# Fitting an antibody to acyl carrier protein

How do you grip a greasy patch that is surrounded by negative charge? Our site on acyl carrier protein displays leucine, valine and methionine along a helix, with aspartates and glutamates close by. A binder has to cover that hydrocarbon while accommodating carboxylates that are costly to take out of water.

Here is the target: MSDVADRVRKIVVEHLGVEEDKVVEGASFIDDLGADSLDTVELVMAFEEEFGIEIPDDAAETIQSFGDAVKFIKEAS

And here is our starting antibody Fv: VH: QVQLQESGPGLVKPSETLSLTCTVSGFTEKIAVDHWVRQAPGKGLEWLGVIGGSTIKRYNTPFTSRLTISVDTSKNQFSLKLSSVTAADTAVYYCARHEHDGDQHWGQGTLVTVSS VL: EIVLTQSPDFQSVTPKEKVTITCRASQSVSTSLHWYQQKPDQSPKLLIKHATTLASGIPSRFSGSGSGTDFTLTINSLEAEDAATYYCQQHRDFPLTFGQGTKLEIK

The two are predicted to dock like this:
């Protein structure tokens, strides 16, 4: 769904204060987008709220990039 | 503006459970990433753990068997329980909230003494 | 776990002098490093976020530099009220860790 990717990108831009064109498939939240460990927890919570899903703690640890987030949310929907 | 305030007993007996609550005011967002830090008298700062919502928790390694952090969203509170305390757990305990722009908001701290 | 080592542990300085405090990480933390100031009986106060960004309300005499493993906090033209203990904190990986602190006092 292109809608999932667009909505995830909007959240990432809003929470990390990055330019939209930096939020590409392989972009690592920490290494490429300037997030820290606390930011990644906040992002996962924002994804749960936006998409009305629950992300288990062990799955949250595996979400490290924009693509990881989009993939997880598509599979959980 | 976010304000945090620690509360709880200032004296705890050895082997019992230390229990603290952080009350958050001025917060308008549903998403909260909150953590606890402590400082033994005359010592440095020690991070204890974080809670994000009710499901995401990370604890510092020495505390994984004794520490529970929880949240009560209806009261805008998050809590710390540390079981089986000893004199080594005597410290000033701080609660803190993480902001997405990198700012951190800290409570004023509360001294907890573990003594018979 | 990422260990942060500060230098010096203690420094006695004269007002208006330039002060530098270093923090070395045991592995790269990129720019995920904060600097805190703590005065006696007070909570830590954020000075520098993300290695280089001045926190809100902090005087411009404070600055931070570095990335990776080597970081520096600089106080240009020290003021008397800058007497405090300074901590670096890495926030790249859990567990979050602090340096051991640098106590700064005025001659």
């Amino acid at each position: 769904m292109s809608d999932v990717a667009d909505r995830v990108r909007k959240i990432v831009v809003e929470h990390l204060g990055v330019e939209e064109d930096k939020v590409v498939e392989g972009a690592s939240f920490i290494d490429d987008l300037g997030a820290d460990s606390l930011d990644t927890v906040e992002l996962v919570m924002a994804f749960e709220e936006e998409f009305g899903i629950e992300i288990p703690d062990d799955a949250a640890e595996t979400i490290q990039s924009f693509g990881d987030a989009v993939k997880f949310i598509k599979e959980a929907s | 503006q976010v304000q945090l305030q620690e509360s709880g007993p200032g004296l705890v007996k050895p082997s019992e459970t230390l229990s603290l609550t952080c009350t958050v005011s001025g917060f308008t967002e549903k998403i909260a990433v909150d953590h606890w830090v402590r400082q033994a008298p005359g010592k440095g700062l020690e991070w204890l753990g974080v809670i994000g919502g009710s499901t995401i928790k990370r604890y510092n390694t020495p505390f994984t068997s004794r520490l529970t952090i929880s949240v009560d969203t209806s009261k805008n509170q998050f809590s710390l329980k540390l079981s089986s305390v000893t004199a080594a757990d005597t410290a000033v305990y701080y609660c803190a909230r993480h902001e997405h722009d990198g700012d951190q908001h800290w409570g004023q701290g509360t001294l907890v003494t573990v003594s018979s | 776990e990422i260990v942060l080592t500060q230098s010096p542990d203690f420094q006695s300085v004269t007002p208006k002098e330039k002060v530098t405090i270093t923090c070395r990480a045991s592995q790269s933390v990129s720019t995920s490093l904060h600097w805190y100031q703590q005065k006696p009986d007070q909570s830590p106060k954020l000075l520098i976020k993300h290695a280089t960004t001045l926190a809100s309300g902090i005087p411009s005499r404070f600055s931070g530099s570095g990335s990776g493993t080597d970081f520096t906090l600089t106080i240009n033209s020290l003021e008397a009220e800058d007497a405090a203990t300074y901590y670096c904190q890495q926030h790249r990986d859990f567990p979050l860790t602090f340096g051991q602190g640098t106590k700064l006092e005025i001659k």

Every structure and every change in binding here is a prediction, not a measurement. Binder residues carry the label VH or VL, unlabelled residues belong to the target, and numbering runs sequentially along each chain. Each round makes replacements in the best design so far, which we call the reference, and only a predicted improvement is carried forward.

## The loops around the central helix

In round one, if we apply VH Ile56Tyr and VH His100Arg together, predicted binding goes down. In CDR-H2, the isoleucine rests on Val41 and Val44; the tyrosine keeps Val41 but trades Val44 for Ala60. In CDR-H3, the arginine keeps the histidine's contact with His15 and gives up Glu42. Hydrogen bonds from VL to Ser37 also go, and we cannot divide the blame between the replacements.

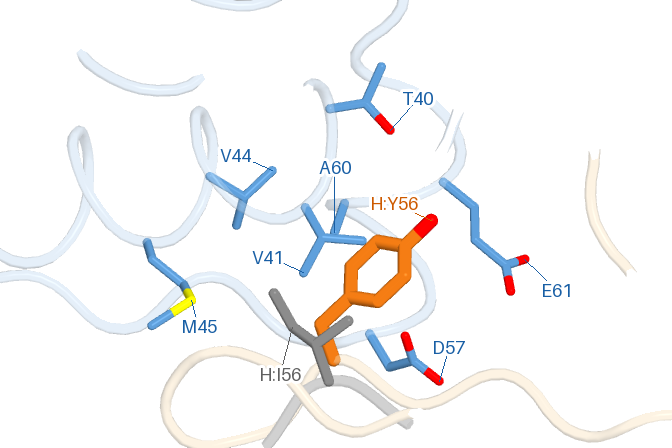
VH Ile56Tyr near Val41, Val44 and Ala60, with the old side chain gray, the new one orange and target residues blue. Here and below, any dashes link polar atoms that lie close in one sampled model; some don't hold up in repeat predictions, and the text doesn't count them.

In round two, VH Gly52Trp is predicted to weaken binding severely. This CDR-H2 glycine only grazes Val41 and Met45, and with tryptophan there is no trustworthy pose to inspect. A reasonable inference is that the large ring has nowhere to go.

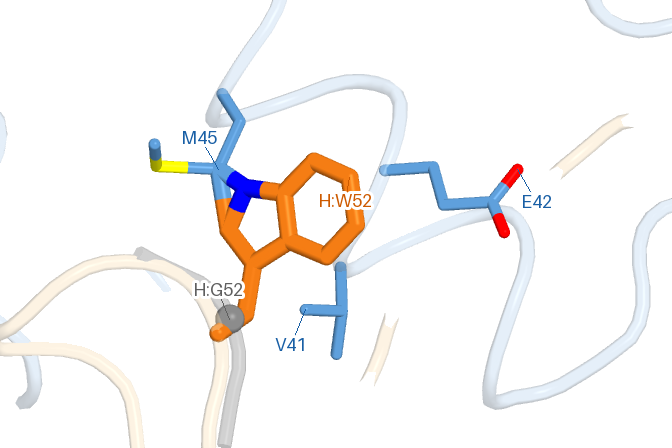
VH Gly52Trp beside Val41, Glu42 and Met45.

For round three, VH Val33Tyr with VL Phe94Tyr, the computed effect is strongly unfavorable. In the reference, the CDR-H1 valine lies against Val41 and Glu42, while the CDR-L3 phenylalanine covers Ser37, Leu38 and Val41. Neither tyrosine can be placed reliably, so crowding is only a guess.

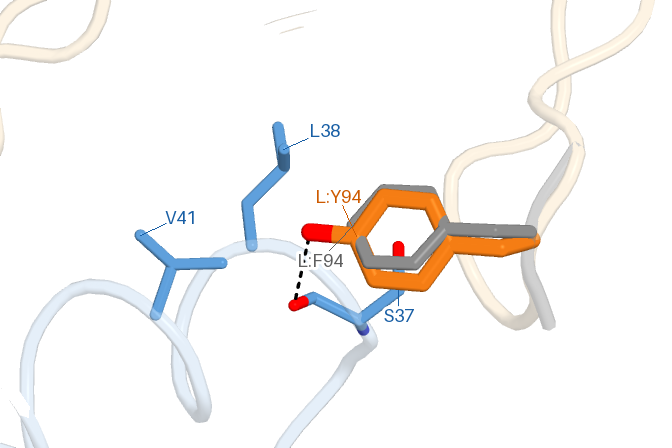
VL Phe94Tyr with Ser37, Leu38 and Val41.

## The Glu49 edge and the Leu38 patch

In round four, VH Lys30Met with VH Ala32Val appears to improve binding in the model, and this becomes our reference. Both sit in CDR-H1. The lysine's salt bridge to Glu49 gives way to methionine packing, and the valine, like the alanine, just brushes Met45. Elsewhere, contacts with Leu38 and Ser37 are lost, so the contacts do not explain the gain.

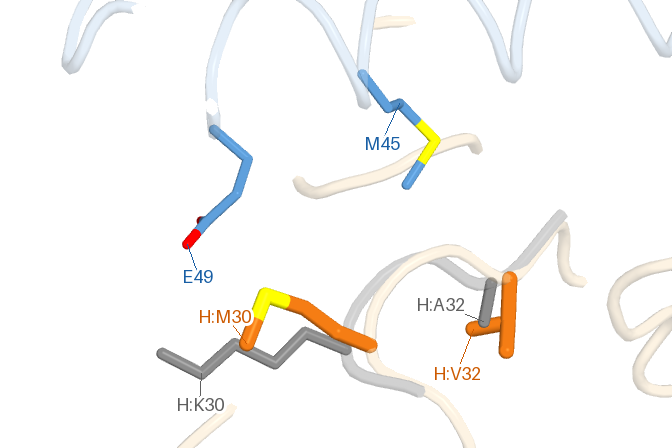
VH Lys30Met and VH Ala32Val near Met45 and Glu49.

In round five, if we introduce VH His98Leu and VL Phe94Leu, predicted binding falls sharply. At VH position 98, in CDR-H3, either residue hardly reaches Leu38. At VL position 94, leucine keeps Ser37 but loses the ring's contacts with Leu38 and Val41. That lost hydrophobic cover is a plausible cause, though the pair does not isolate it.

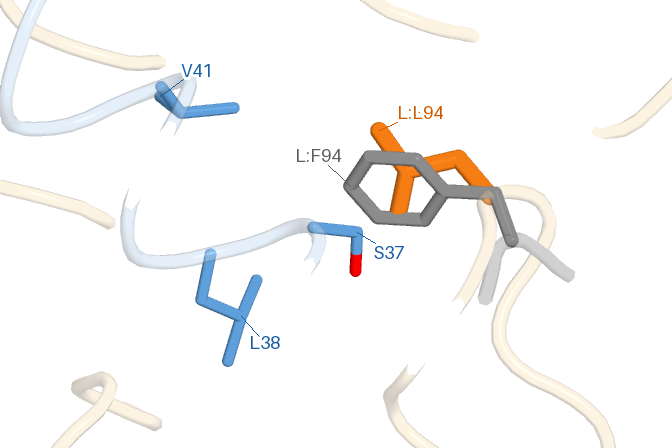
VL Phe94Leu facing Ser37, Leu38 and Val41.

In round six, VH Met30Lys has essentially no effect on predicted binding, so methionine stays. The lysine lies against Glu49 and restores the salt bridge, to no evident benefit. Notice that this variant differs from the start only by VH Ala32Val. That points to the valine as the source of the earlier gain, perhaps through the shape of the loop.

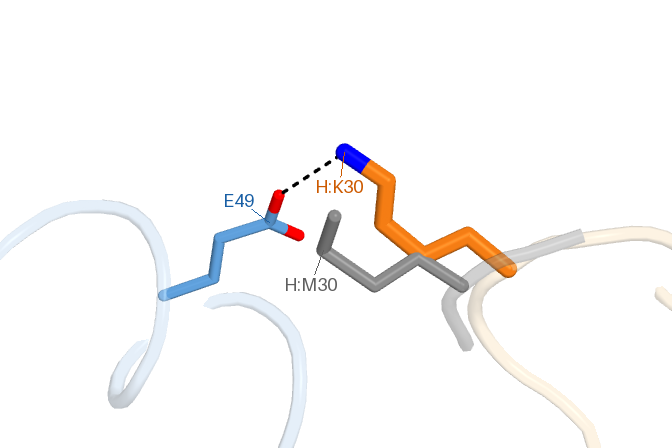
VH Met30Lys next to Glu49.

For round seven, VL Phe94Tyr alone, the modelled effect is unfavorable. The tyrosine adds a hydrogen bond to the Ser37 backbone and keeps Leu38, but it leaves Val41, and VL Arg92 loses a hydrogen bond to Ser37. Accommodating the hydroxyl probably costs more than its new bond returns.

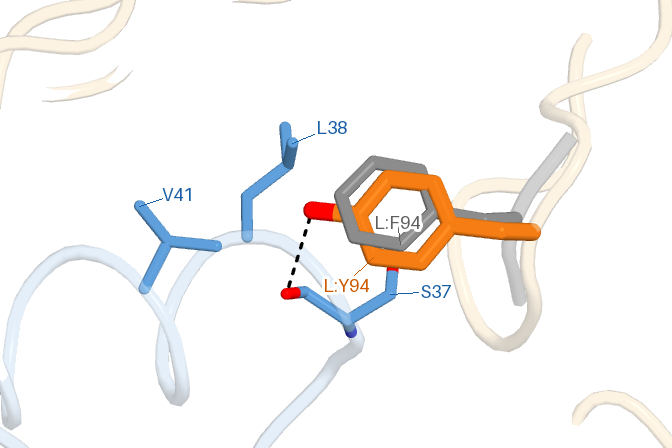
VL Phe94Tyr alongside Ser37, Leu38 and Val41.

## The acidic rim and the helix face

In round eight, VH Arg58Phe appears to impair modelled binding. This CDR-H2 arginine forms salt bridges with Asp57 and Glu61. Phenylalanine touches Val41 and Glu61 but offers no charge, and its packing seems a poor exchange beside two carboxylates.

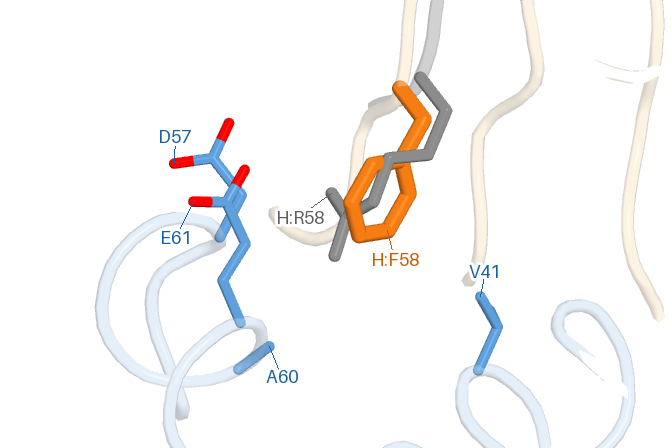
VH Arg58Phe among Val41, Asp57 and Glu61.

In round nine, if VH Val33Tyr is applied alone, predicted binding drops steeply. The valine in this reference contacts Glu42; the tyrosine reaches Leu38, Val41 and Glu42, and hydrogen-bonds to the last. But look at the neighbors: VH His35 loses Leu38, VH His100 loses His15, and VL Arg92 loses a bond to Ser37. The ring may be making its own contacts by displacing theirs.

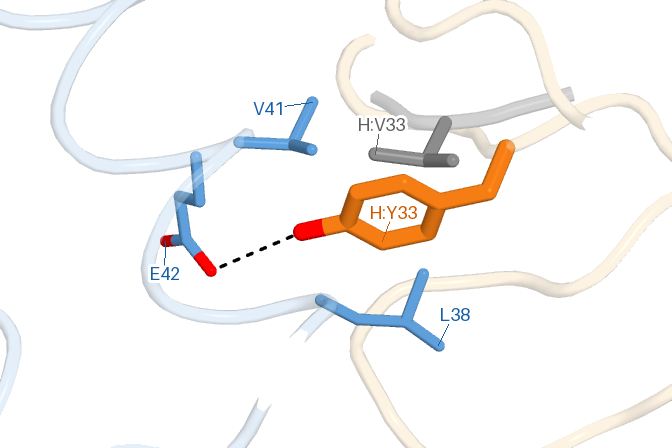
VH Val33Tyr against Leu38, Val41 and Glu42.

In round ten, VH Met30His leaves predicted binding about where it is. A hydrogen bond to Glu49 replaces the methionine's packing. We have now seen a salt bridge, a nonpolar contact and a hydrogen bond fare alike here, which suggests a tolerant edge position.

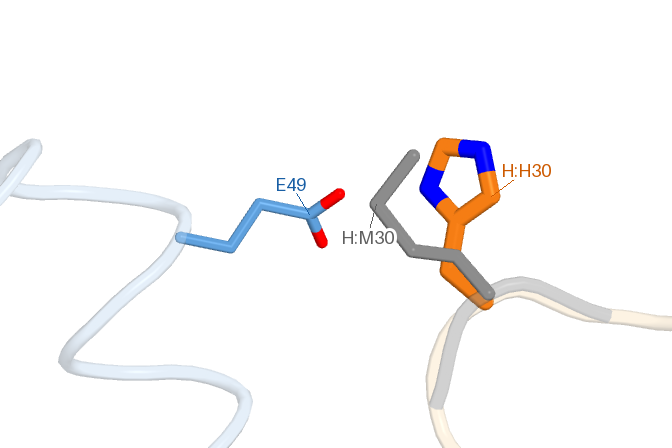
VH Met30His beside Glu49.

For round eleven, VH Gly52Arg, the computed effect is again strongly unfavorable. Glycine skims Val41 and Met45, whereas arginine, like tryptophan, yields no dependable pose. A positive charge may suit an acidic target in general, but it presumably needs room.

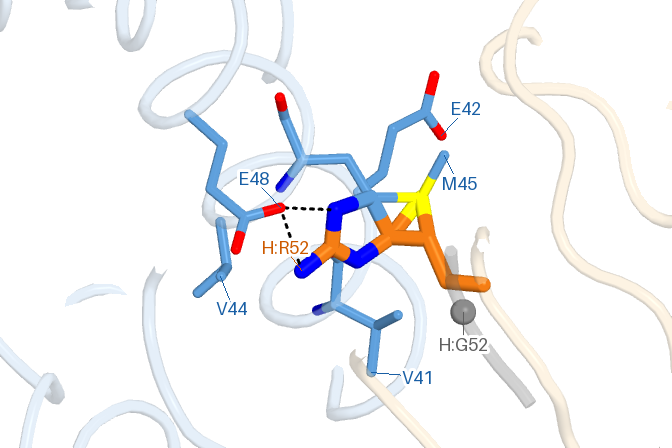
VH Gly52Arg near Val41, Glu42, Met45 and Glu48.

In round twelve, VH Gly53Ile with VH Arg58His appears to impair predicted binding badly. Within CDR-H2, the isoleucine engages Met45 no more than the glycine does. The histidine, shorter and mostly neutral, loses the salt bridges to Asp57 and Glu61. VH Lys57 also loses its backbone hydrogen bond to Asp57, although VH Ser54 gains a bond to Glu48. The lost charge echoes round eight, but replacing the glycine may contribute too.

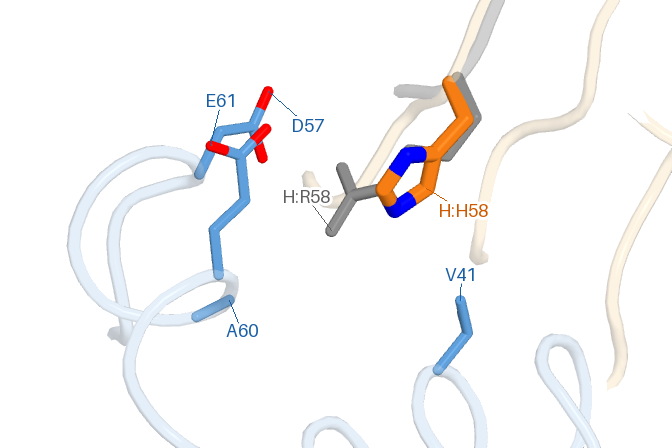
VH Arg58His with Val41, Asp57 and Glu61.

In round thirteen, if we combine VH Ile31Arg and VL Arg92Glu, binding is expected to go down. The CDR-H1 isoleucine spans Glu42, Met45 and Ala46, and arginine retains only Ala46. In CDR-L3, the glutamate keeps a backbone-to-backbone bond with Ser37 but forfeits the salt bridge to Asp31, bringing acid near acid. Either change could account for the loss.

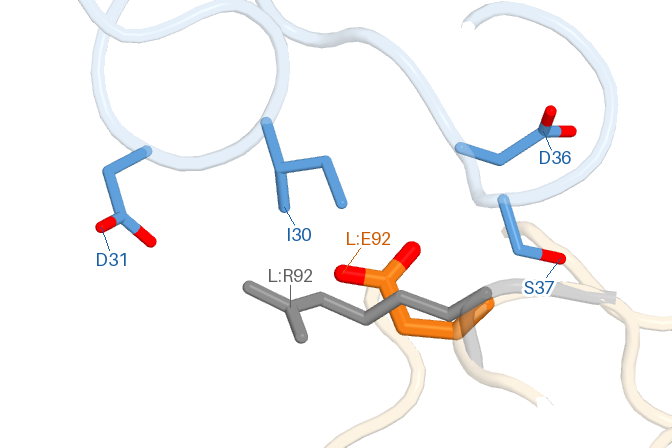
VL Arg92Glu near Ile30, Asp31 and Ser37.

## Around Ser37, Val41 and Glu42

In round fourteen, VH Val33Thr improves predicted binding and gives us a new reference. Threonine is about the size of valine, with a hydroxyl in place of one methyl. Where valine presses on Glu42, it only lightly meets Leu38, Val41 and Glu42. Meanwhile, VH His100 gains a hydrogen bond to the His15 backbone, VL His91 settles against Asp36, and VL Arg92 meets Ile30 while losing a bond to Ser37. A small polar group may sit more easily beside the carboxylate and let the surrounding loops close in.

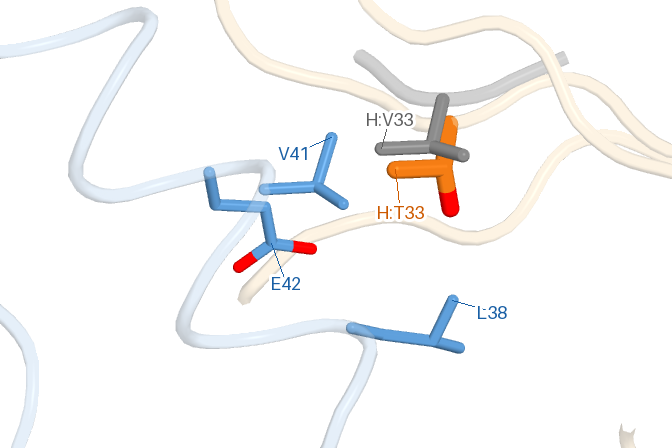
VH Val33Thr facing Leu38, Val41 and Glu42.

For round fifteen, VL Asp93Ser, the computed effect is roughly neutral, and the aspartate stays. Both residues make only glancing contact with Ser37. Removing a negative charge from CDR-L3 seems to buy little when the side chain is so weakly engaged.

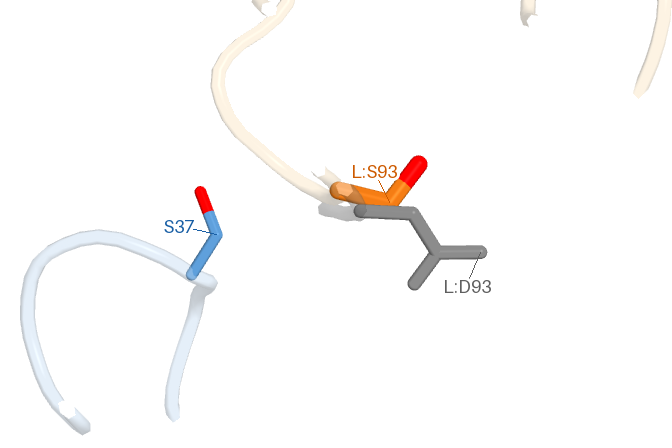
VL Asp93Ser next to Ser37.

In round sixteen, VH Gly52Asn appears to impair binding in the model. Unlike glycine, the asparagine sits firmly on Val41 and hydrogen-bonds to its backbone, and its loop gains contacts with Ile55 and Asp57. Yet VH Arg58 loses its salt bridge to Glu61, and VL Arg92 leaves Ile30. Even a modest side chain here seems to shift the fit at a cost.

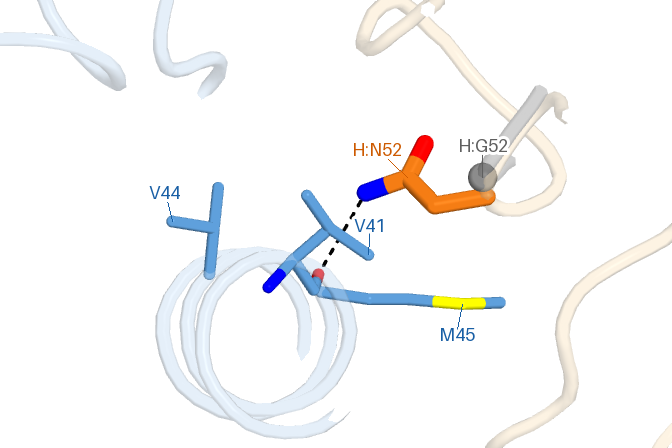
VH Gly52Asn beside Val41, Val44 and Met45.

In round seventeen, if we apply VH His35Arg and VH Ile56Val, predicted binding falls a long way. The CDR-H1 histidine rests on Leu38, which the arginine scarcely engages. The valine keeps the isoleucine's contact with Val41 but falls short of Val44. VL His91 also loses its packing on Asp36 and its bonds to Ser37. A charge beside leucine and a shortened hydrophobic side chain are both suspects, and we cannot separate them.

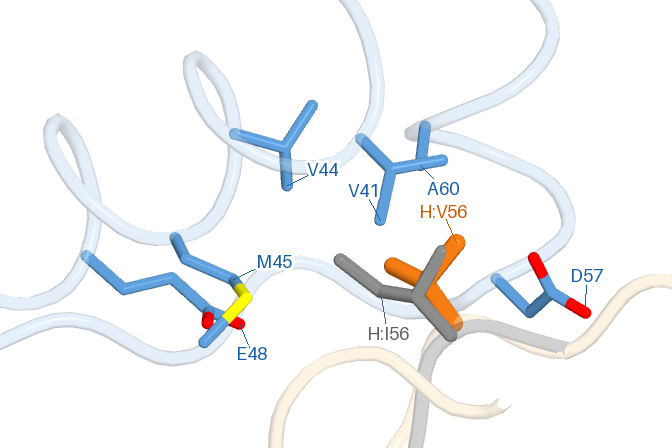
VH Ile56Val near Val41 and Val44.

## The whole interface

The best design overall is the reference from round fourteen. It carries VH Lys30Met, VH Ala32Val and VH Val33Thr, all in CDR-H1, and is predicted to bind far better than the start, with a confidently modelled interface.

Here is its sequence: VH: QVQLQESGPGLVKPSETLSLTCTVSGFTEMIVTDHWVRQAPGKGLEWLGVIGGSTIKRYNTPFTSRLTISVDTSKNQFSLKLSSVTAADTAVYYCARHEHDGDQHWGQGTLVTVSS VL: EIVLTQSPDFQSVTPKEKVTITCRASQSVSTSLHWYQQKPDQSPKLLIKHATTLASGIPSRFSGSGSGTDFTLTINSLEAEDAATYYCQQHRDFPLTFGQGTKLEIK

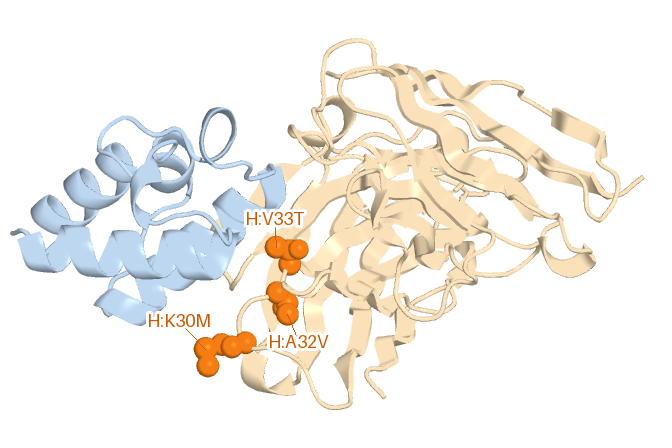
The final complex, with the target pale blue, the binder pale orange and the side chains that differ from the start as orange spheres.

So what does this target want? The predictions favor close, largely nonpolar cover over the helix. VL Phe94 spans Leu38 and Val41, and VL Leu96 and VH His35 join it on Leu38. VH Ile56 covers Val41 and Val44, while VH Ile31 covers Met45 and Ala46.

Around that center, they favor well-placed polar partners. The clearest case is VH Arg58, pairing with Asp57 and Glu61. VL Arg92 likewise meets Asp31, VL His91 hydrogen-bonds to Asp36 and Ser37, and VH His100 to His15 and Glu42.

They also favor compact residues that make little contact themselves: glycine at VH position 52, threonine at VH position 33 and, by inference, valine at VH position 32. VH position 30 and VL position 93 tolerate the alternatives tried.

And they argue against adding a side chain at VH position 52, putting a bulky ring at VH position 33, adding a hydroxyl to VL Phe94, or giving up the charge of VH Arg58. On this surface, judge each new contact by what the rest of the modelled interface gives up to make room for it.